Biochemist: The target is a ClpX-type ZB domain-containing protein, possibly just one domain of it: MFREGANPDSMDMNDVLCDFCHAVWKEDIPMVEGHRGSCICGKCLRMAWGVVVSNKMNDSQGEATCRMCLEKREDPCYQSPAYEDALICRRCIRMSAHTLRIDDDGAWEMPERSDRVAE

The starting design is a 94-residue minibinder: MKEKERLLKLVEKAEKRLKKGEDKSDIAKRFFISIRKLGKKMGIGDEDLQKLRKKSKNFKEFIKNSKKLAKILKKNPKDKELKKLAKEFIKKLQ

Predicted complex (target, then binder):
Amino acid sequence: MFREGANPDSMDMNDVLCDFCHAVWKEDIPMVEGHRGSCICGKCLRMAWGVVVSNKMNDSQGEATCRMCLEKREDPCYQSPAYEDALICRRCIRMSAHTLRIDDDGAWEMPERSDRVAE
Amino acid sequence: MKEKERLLKLVEKAEKRLKKGEDKSDIAKRFFISIRKLGKKMGIGDEDLQKLRKKSKNFKEFIKNSKKLAKILKKNPKDKELKKLAKEFIKKLQ
């Protein structure tokens, strides 16, 4: 997301925020973009992975709109504890984690999963 | 390096969307995210990109300057010189 009131003619890279914690996207912070300028940082993605993938929990209370793909999802979602309308579905969590692993400069390592064959 | 070609394509896509009258805020949001990522891979960090942004009076001029930069980088066969070329280009602006 971008800072409230950011003007396209005056905004810069410091106006890019994580949708899930509103932290500023700085060069050394891992970040994945979704649709319409949505973003999740590596820290929030690790939390989302822990909730939805590792612990197989679902923070949504029904069909929810994923912030990253903008689709209504029946899949399990992580909900930001700070920003209740910021949800990310399991598919986007997995895709985002894969994207950050490919971007090795992003300082992201794929979280361990109990049900993976990679042992 | 494919990042040089991707940077030029990124700029050309942003120009095409502006010409089509698409929402300027959406175009800018996507462009800033993408150019930061491509710049990092080419050794052109946030400090250099912010200088380019500040030497551009508005978003349209930022796109134009980014296109000039992309063309300069694409013509250079030596990927090890991309940061130096970018700094020299940005220094000469205004």

What does the site look like?

Structural biologist: Much of it is loop. The target's loops offer hydrophobic side chains at Phe2, Pro8, Met11, Met13, Val16 and Trp25, acidic ones at Asp9, Asp12, Glu27 and Asp28, and a basic one at Arg36. Its strands contribute Met31 through His35 and Cys39, while Thr99 and Asp103 are helical. Every structure and outcome here is predicted from a model of the interface, not measured.

Biochemist: The starting design is our incumbent, the design to beat. How does the binder mutation p.Ala28Ile fare?

Structural biologist: It ranks about the same and is not kept. The starting design cannot be placed reliably on the target. In the variant, the larger side chain in helix 2 reaches target Phe2, Pro8 and Met11, but that brings no advantage.

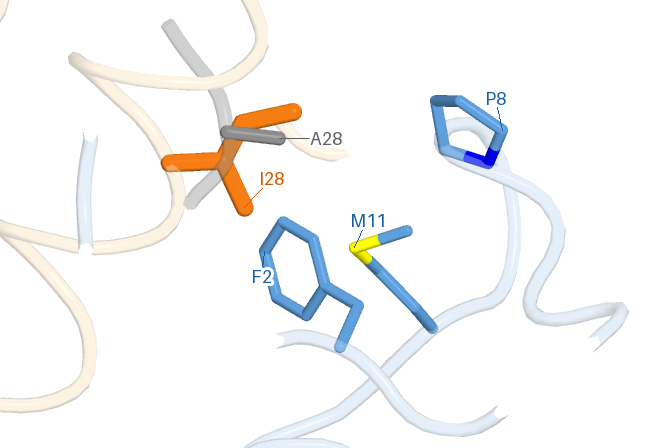
Binder mutation p.Ala28Ile, with the old side chain in gray, the new one in orange, and target Phe2, Pro8 and Met11 in blue. Throughout, dashed lines are the polar contacts of just the one model drawn; a bond that most other predictions lack is treated as absent in the text.

Biochemist: What about p.Lys57Asn?

Structural biologist: The ranking is essentially unchanged, so the incumbent stays. A binder loop loses a positive charge, and the binder's placement remains uncertain.

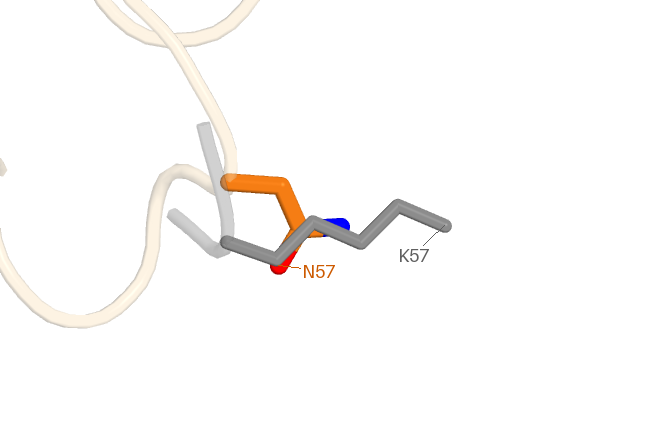
The p.Lys57Asn mutation, with no target residue near enough to draw.

Biochemist: And p.Arg30His, p.Ser34His and p.Phe59Asp together?

Structural biologist: They rank about level with the incumbent and are dropped. Histidines enter helix 2 and an acid replaces an aromatic ring in helix 4, without settling how the binder docks.

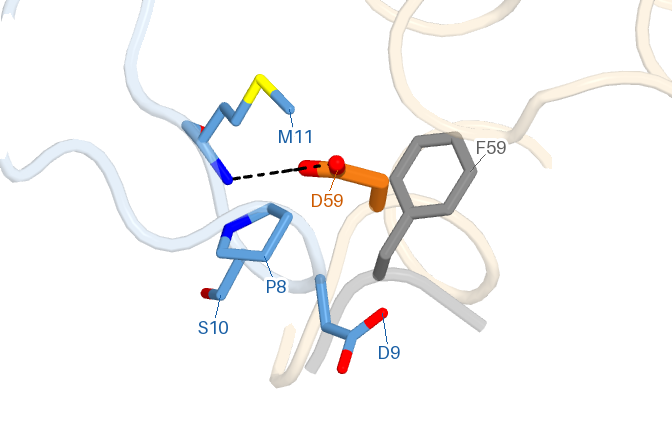
The p.Phe59Asp mutation beside target Pro8, Asp9, Ser10 and Met11.

Biochemist: What does p.Lys13Glu do?

Structural biologist: It makes no real difference, and we keep the lysine. Reversing this charge in helix 1 leaves the interface as ill-defined as before.

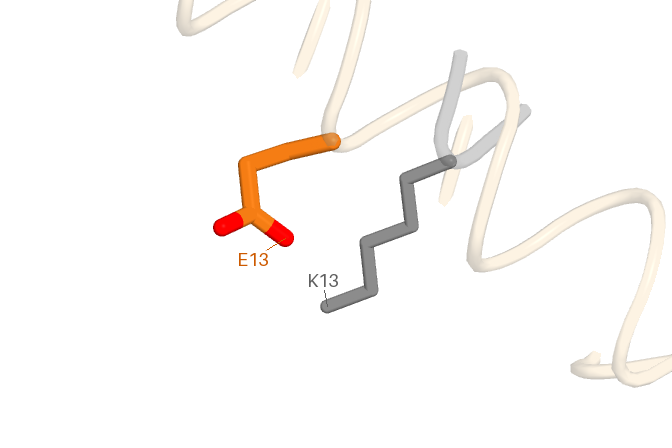
The p.Lys13Glu mutation, with no target residue in drawing range.

Biochemist: How about p.Ile33Arg?

Structural biologist: That ranks worse. Helix 2 trades a hydrophobic side chain for a long, charged one. It may lose a useful nonpolar surface, though neither model gives dependable contacts.

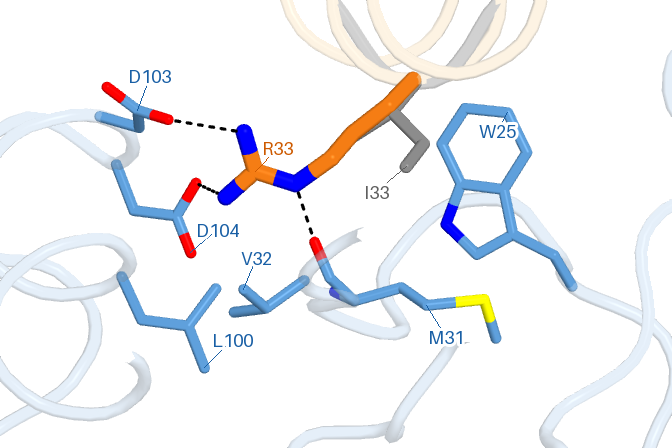
The p.Ile33Arg mutation, with the old binder overlaid on the new pose, near target Trp25, Met31, Val32 and Asp103.

Biochemist: And p.Lys29Tyr?

Structural biologist: It also ranks worse. A bulky ring replaces a flexible, charged chain in helix 2, but the docking is too uncertain to show why that hurts.

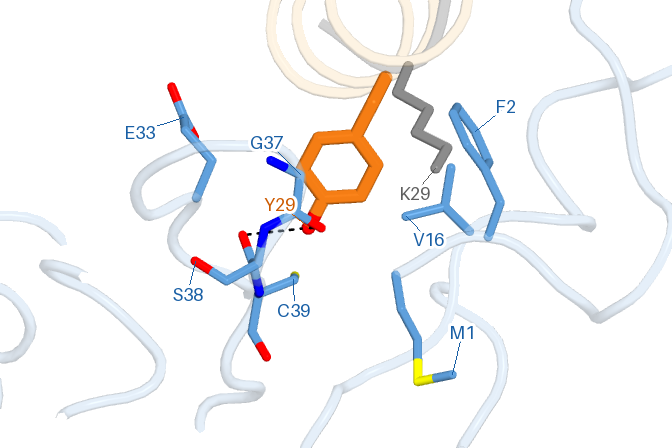
The p.Lys29Tyr mutation among target Phe2, Val16, Glu33, Gly37 and Cys39.

Biochemist: What happens with p.Leu49Tyr?

Structural biologist: The variant ranks worse. Tyrosine is larger and more polar than the helix 3 leucine, although I have no trustworthy contacts for either.

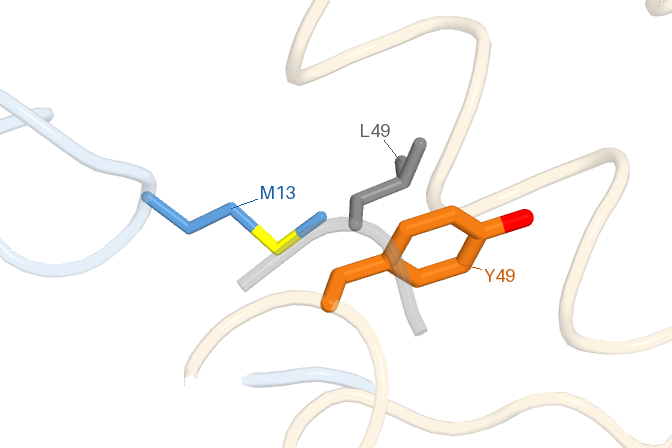
The p.Leu49Tyr mutation next to target Met13.

Biochemist: Back at binder position 33, what of p.Ile33His?

Structural biologist: Histidine ranks worse too. The placement is still unresolved, but the arginine and histidine results together suggest that this position prefers a nonpolar side chain.

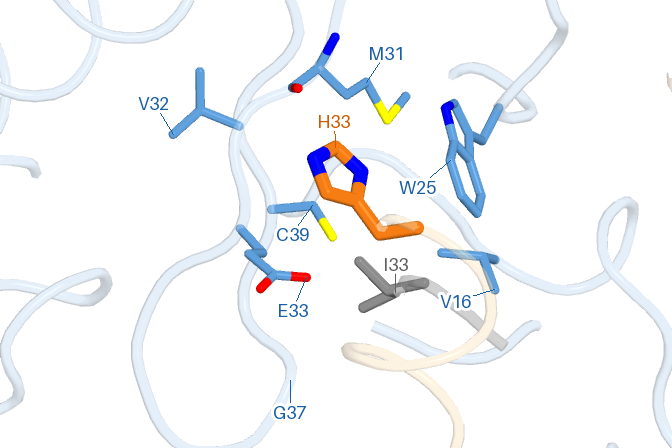
The p.Ile33His mutation with target Val16, Trp25, Met31, Glu33 and Cys39.

Biochemist: How does p.Arg36Asp compare?

Structural biologist: Worse than the incumbent. A long, positive side chain in helix 2 becomes short and negative. That could be unwelcome at an acidic site, but there is no reliable interface to check the idea against.

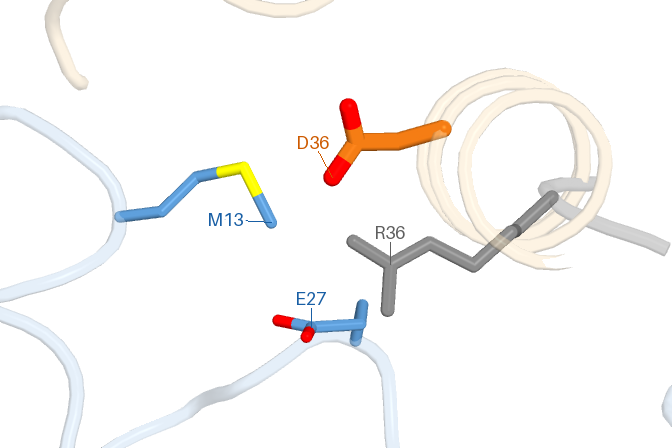
The p.Arg36Asp mutation near target Met13 and Glu27, with the old binder superimposed on the new pose.

Biochemist: What about combining p.Ser25Asp, p.Gln50Ala and p.Arg53Ala?

Structural biologist: The combination ranks worse, so the starting design remains the incumbent. Helix 2 gains an acid while helix 3 loses long hydrogen-bonding side chains. Neither design docks convincingly, and I cannot blame any one mutation.

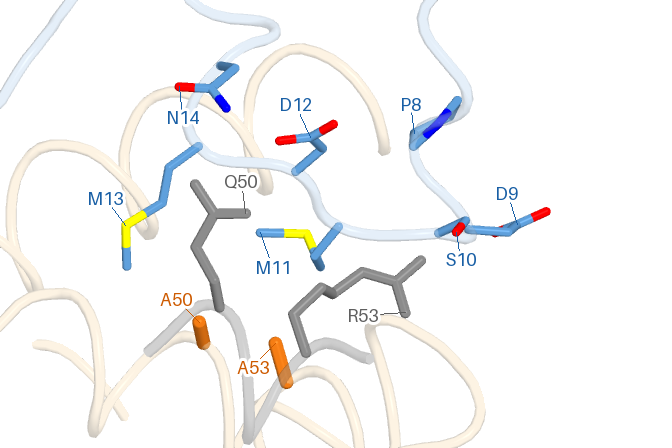
The p.Arg53Ala and p.Gln50Ala mutations alongside the target stretch from Pro8 to Asn14.

Biochemist: And p.Lys29Val, p.Arg36Tyr and p.Asp46Phe together?

Structural biologist: This variant ranks far better and becomes the incumbent. Where the placement was uncertain, there is now a defined interface. In helix 2, binder Val29 nestles against target Phe2, Val16 and Gly37, and binder Tyr36 lies against target Trp25. From helix 3, binder Phe46 meets target Met13, Trp25, Lys26 and Glu27.

Charged side chains are costly to bury, so replacing them with hydrophobic and aromatic ones plausibly lets the binder cover the target's nonpolar surface. The mutations arrive together, and the credit belongs to the set.

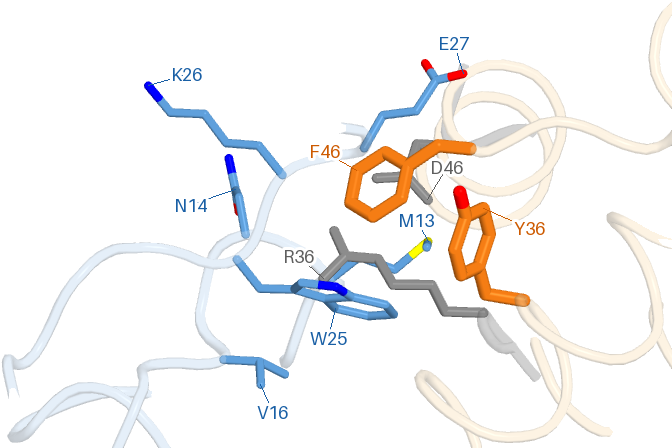
The p.Asp46Phe and p.Arg36Tyr mutations with target Met13, Trp25, Lys26 and Glu27.

Biochemist: On that background, what does p.Lys51Glu do?

Structural biologist: It ranks better and is carried forward. Neither lysine nor glutamate at this helix 3 position keeps in contact with the target. Elsewhere, binder Asp26 now touches target Gly37, but the contacts do not really explain the gain.

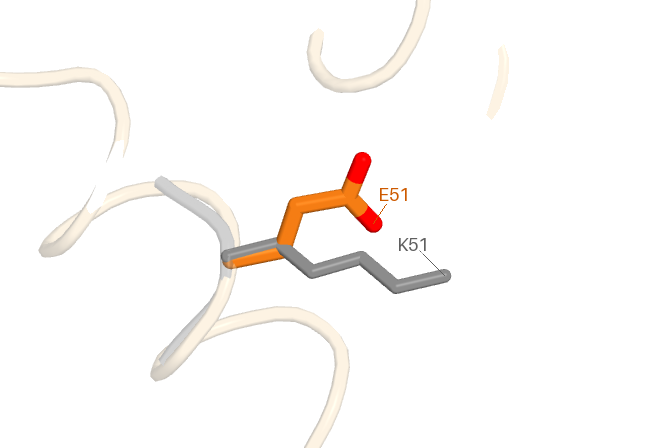
The p.Lys51Glu mutation, with no target residue close enough to show.

Biochemist: How does p.Ile33Tyr fare?

Structural biologist: Far worse, so isoleucine stays. Binder Ile33 fits against target Trp25, Met31, Glu33 and Cys39, whereas tyrosine keeps only Glu33 of these and picks up target Val32. Binder Lys37 also loses its hydrogen bond to the backbone of target Met31, and binder Asp26 leaves target Gly37. As arginine and histidine also ranked worse, I infer that this spot suits a compact aliphatic side chain.

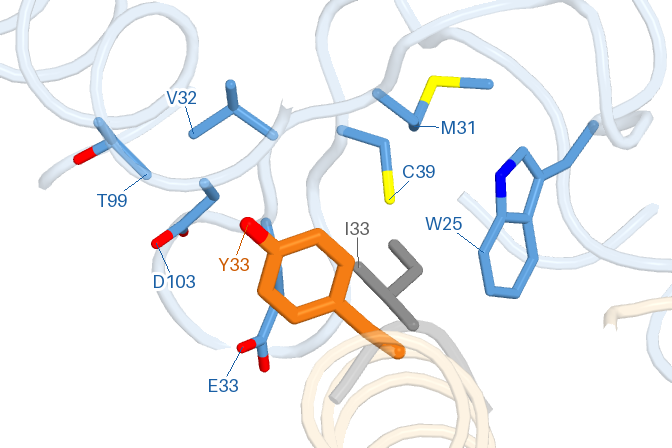
The p.Ile33Tyr mutation among target Trp25, Met31, Val32, Glu33 and Cys39.

Biochemist: What about p.Ala28Ile on the present incumbent?

Structural biologist: Here it ranks better, giving a new incumbent. Alanine touches only target Met11, while isoleucine also reaches target Pro8. Binder Asp23 comes against target Arg36, binder Asp26 hydrogen-bonds to that arginine's backbone, and binder Tyr36 gains target Met13. In exchange, binder Asp26 loses target Gly37 and binder Phe59 loses target Met11.

The same mutation made no difference to the starting design, which suggests that the extra hydrophobic contact pays only once the rest of the interface is established.

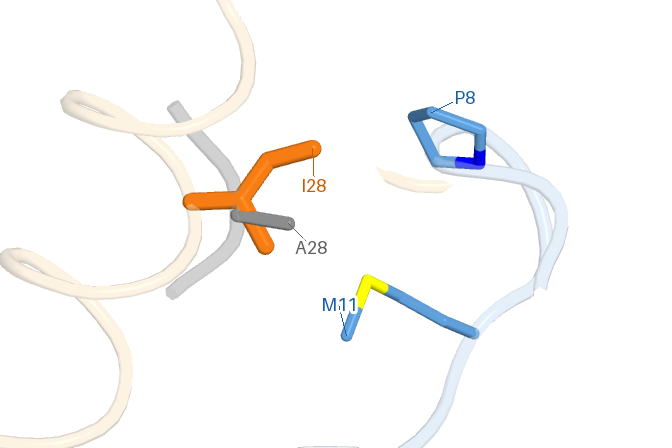
The p.Ala28Ile mutation beside target Pro8 and Met11.

Biochemist: And next door, p.Val29Phe?

Structural biologist: That ranks far worse. The ring retains valine's contacts with target Phe2, Val16 and Gly37 and adds target Glu33 and Cys39. Binder Phe32 and Gln50 also gain target Phe2 and Met13, respectively. However, binder Asp23 and Asp26 no longer rest on target Arg36, and binder Ser25 loses target Phe2.

The ring may be too bulky to let the start of helix 2 sit properly. That would also fit the earlier result with tyrosine here.

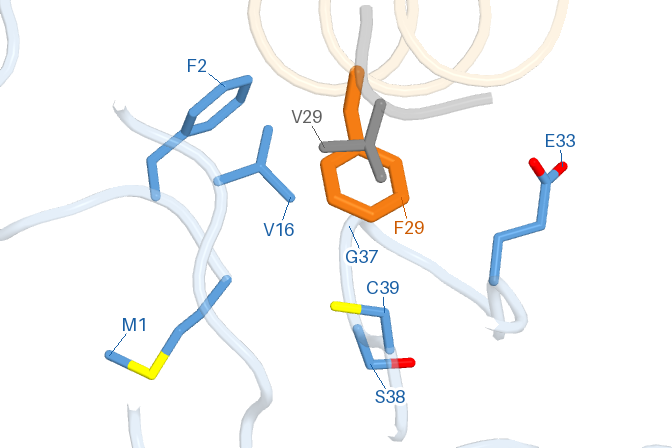
The p.Val29Phe mutation with target Phe2, Val16, Glu33, Gly37 and Cys39.

Biochemist: What comes of p.Lys40Asp?

Structural biologist: A worse ranking. Binder Lys40, in helix 2, forms a salt bridge with target Asp28, while aspartate makes no lasting contact. Losing that pairing, and perhaps bringing like charges together, is the likely cost.

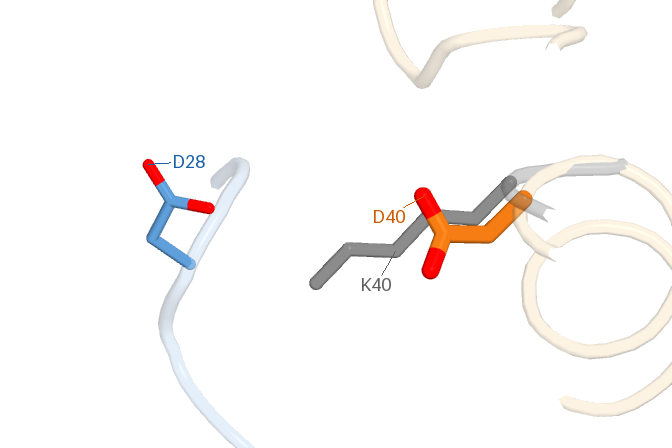
The p.Lys40Asp mutation near target Asp28.

Biochemist: How about p.Phe32Val?

Structural biologist: It ranks far worse. From helix 2, binder Phe32 spans target Met11, Asp12, Met13 and Trp25, of which valine reaches only Met13. Binder Lys24 also loses its salt bridge to target Asp9, and binder Val29 and Ile33 part from target Val16 and Met31, respectively. New contacts appear, including a hydrogen bond from binder Tyr36 to target Asp12, but apparently they cannot replace a large ring in the hydrophobic center.

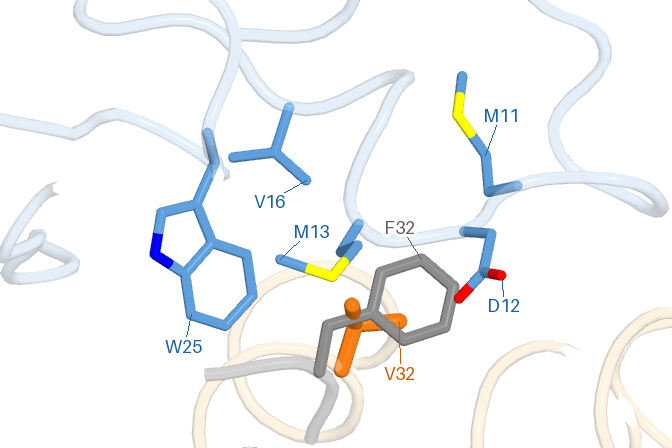
The p.Phe32Val mutation among target Met11, Asp12, Met13, Val16 and Trp25.

Biochemist: And p.Asp23Ala, p.Ser25Asp and p.Lys54Thr together?

Structural biologist: They rank worse, and the incumbent stands. Binder position 23, in a loop, touches target Arg36 with either side chain. Binder Asp25 keeps serine's contact with target Phe2 and adds a salt bridge to target Arg36. Binder position 54, in helix 3, only grazes target Asp12 before and after. Meanwhile, binder Tyr36 gains a hydrogen bond to target Glu27 but loses target Met13. The new polar contacts may not repay the lost packing, though the mutations' effects cannot be separated.

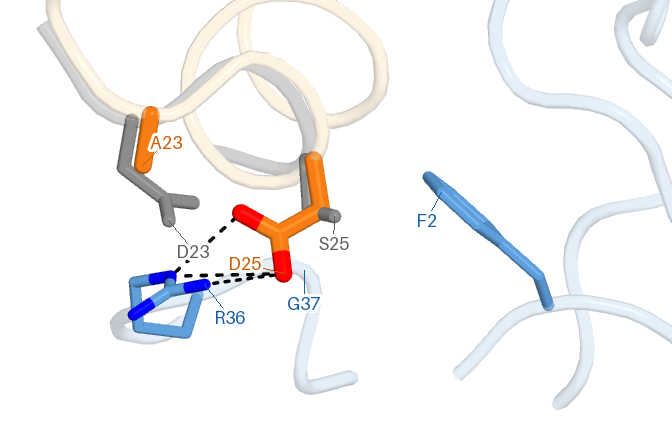
The p.Ser25Asp and p.Asp23Ala mutations with target Phe2, Arg36 and Gly37.

Biochemist: Which design is best overall?

Structural biologist: The one carrying p.Ala28Ile, p.Lys29Val, p.Arg36Tyr, p.Asp46Phe and p.Lys51Glu. It ranks far better than the start, and its interface is predicted with confidence. Its sequence is: MKEKERLLKLVEKAEKRLKKGEDKSDIIVRFFISIYKLGKKMGIGFEDLQELRKKSKNFKEFIKNSKKLAKILKKNPKDKELKKLAKEFIKKLQ

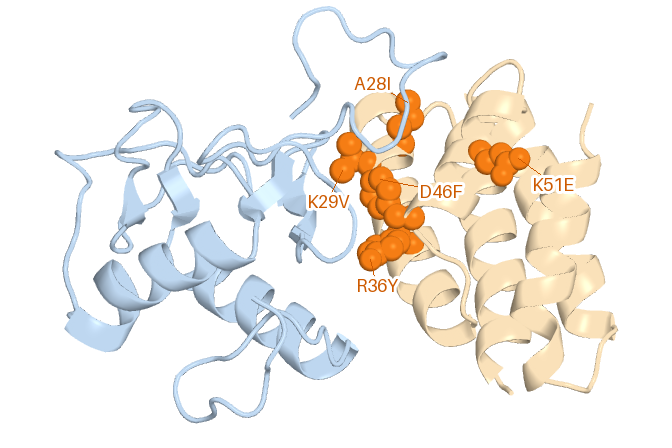
The whole final complex, with the target in pale blue, the binder in pale orange, and side chains that differ from the start as orange spheres.

Biochemist: So what does this target want from a binder?

Structural biologist: The predictions favor a hydrophobic face on helix 2, supported by helix 3, with side chains sized to their places. They favor branched aliphatic residues at binder positions 28, 29 and 33, and aromatic rings at 32, 36 and 46 around target Met13 and Trp25. Binder Leu49 also rests on that methionine.

Around this core, the favored design pairs opposite charges: binder Lys24, Arg30, Lys37 and Lys40 meet target Asp9, Glu33, Asp103 and Asp28, respectively, though only Lys40 is tested alone. Binder Gln50 and Arg53 hydrogen-bond to the target loop from Asp9 to Asp12. Glutamate is preferred to lysine at binder position 51, for no evident reason.

In the binder, the predictions argue against aromatic rings at 29, bulky or polar residues at 33, shrinking the side chain at 32, tyrosine at 49, and aspartate at 36 or 40. They also discourage adding contacts at the expense of packing already in place.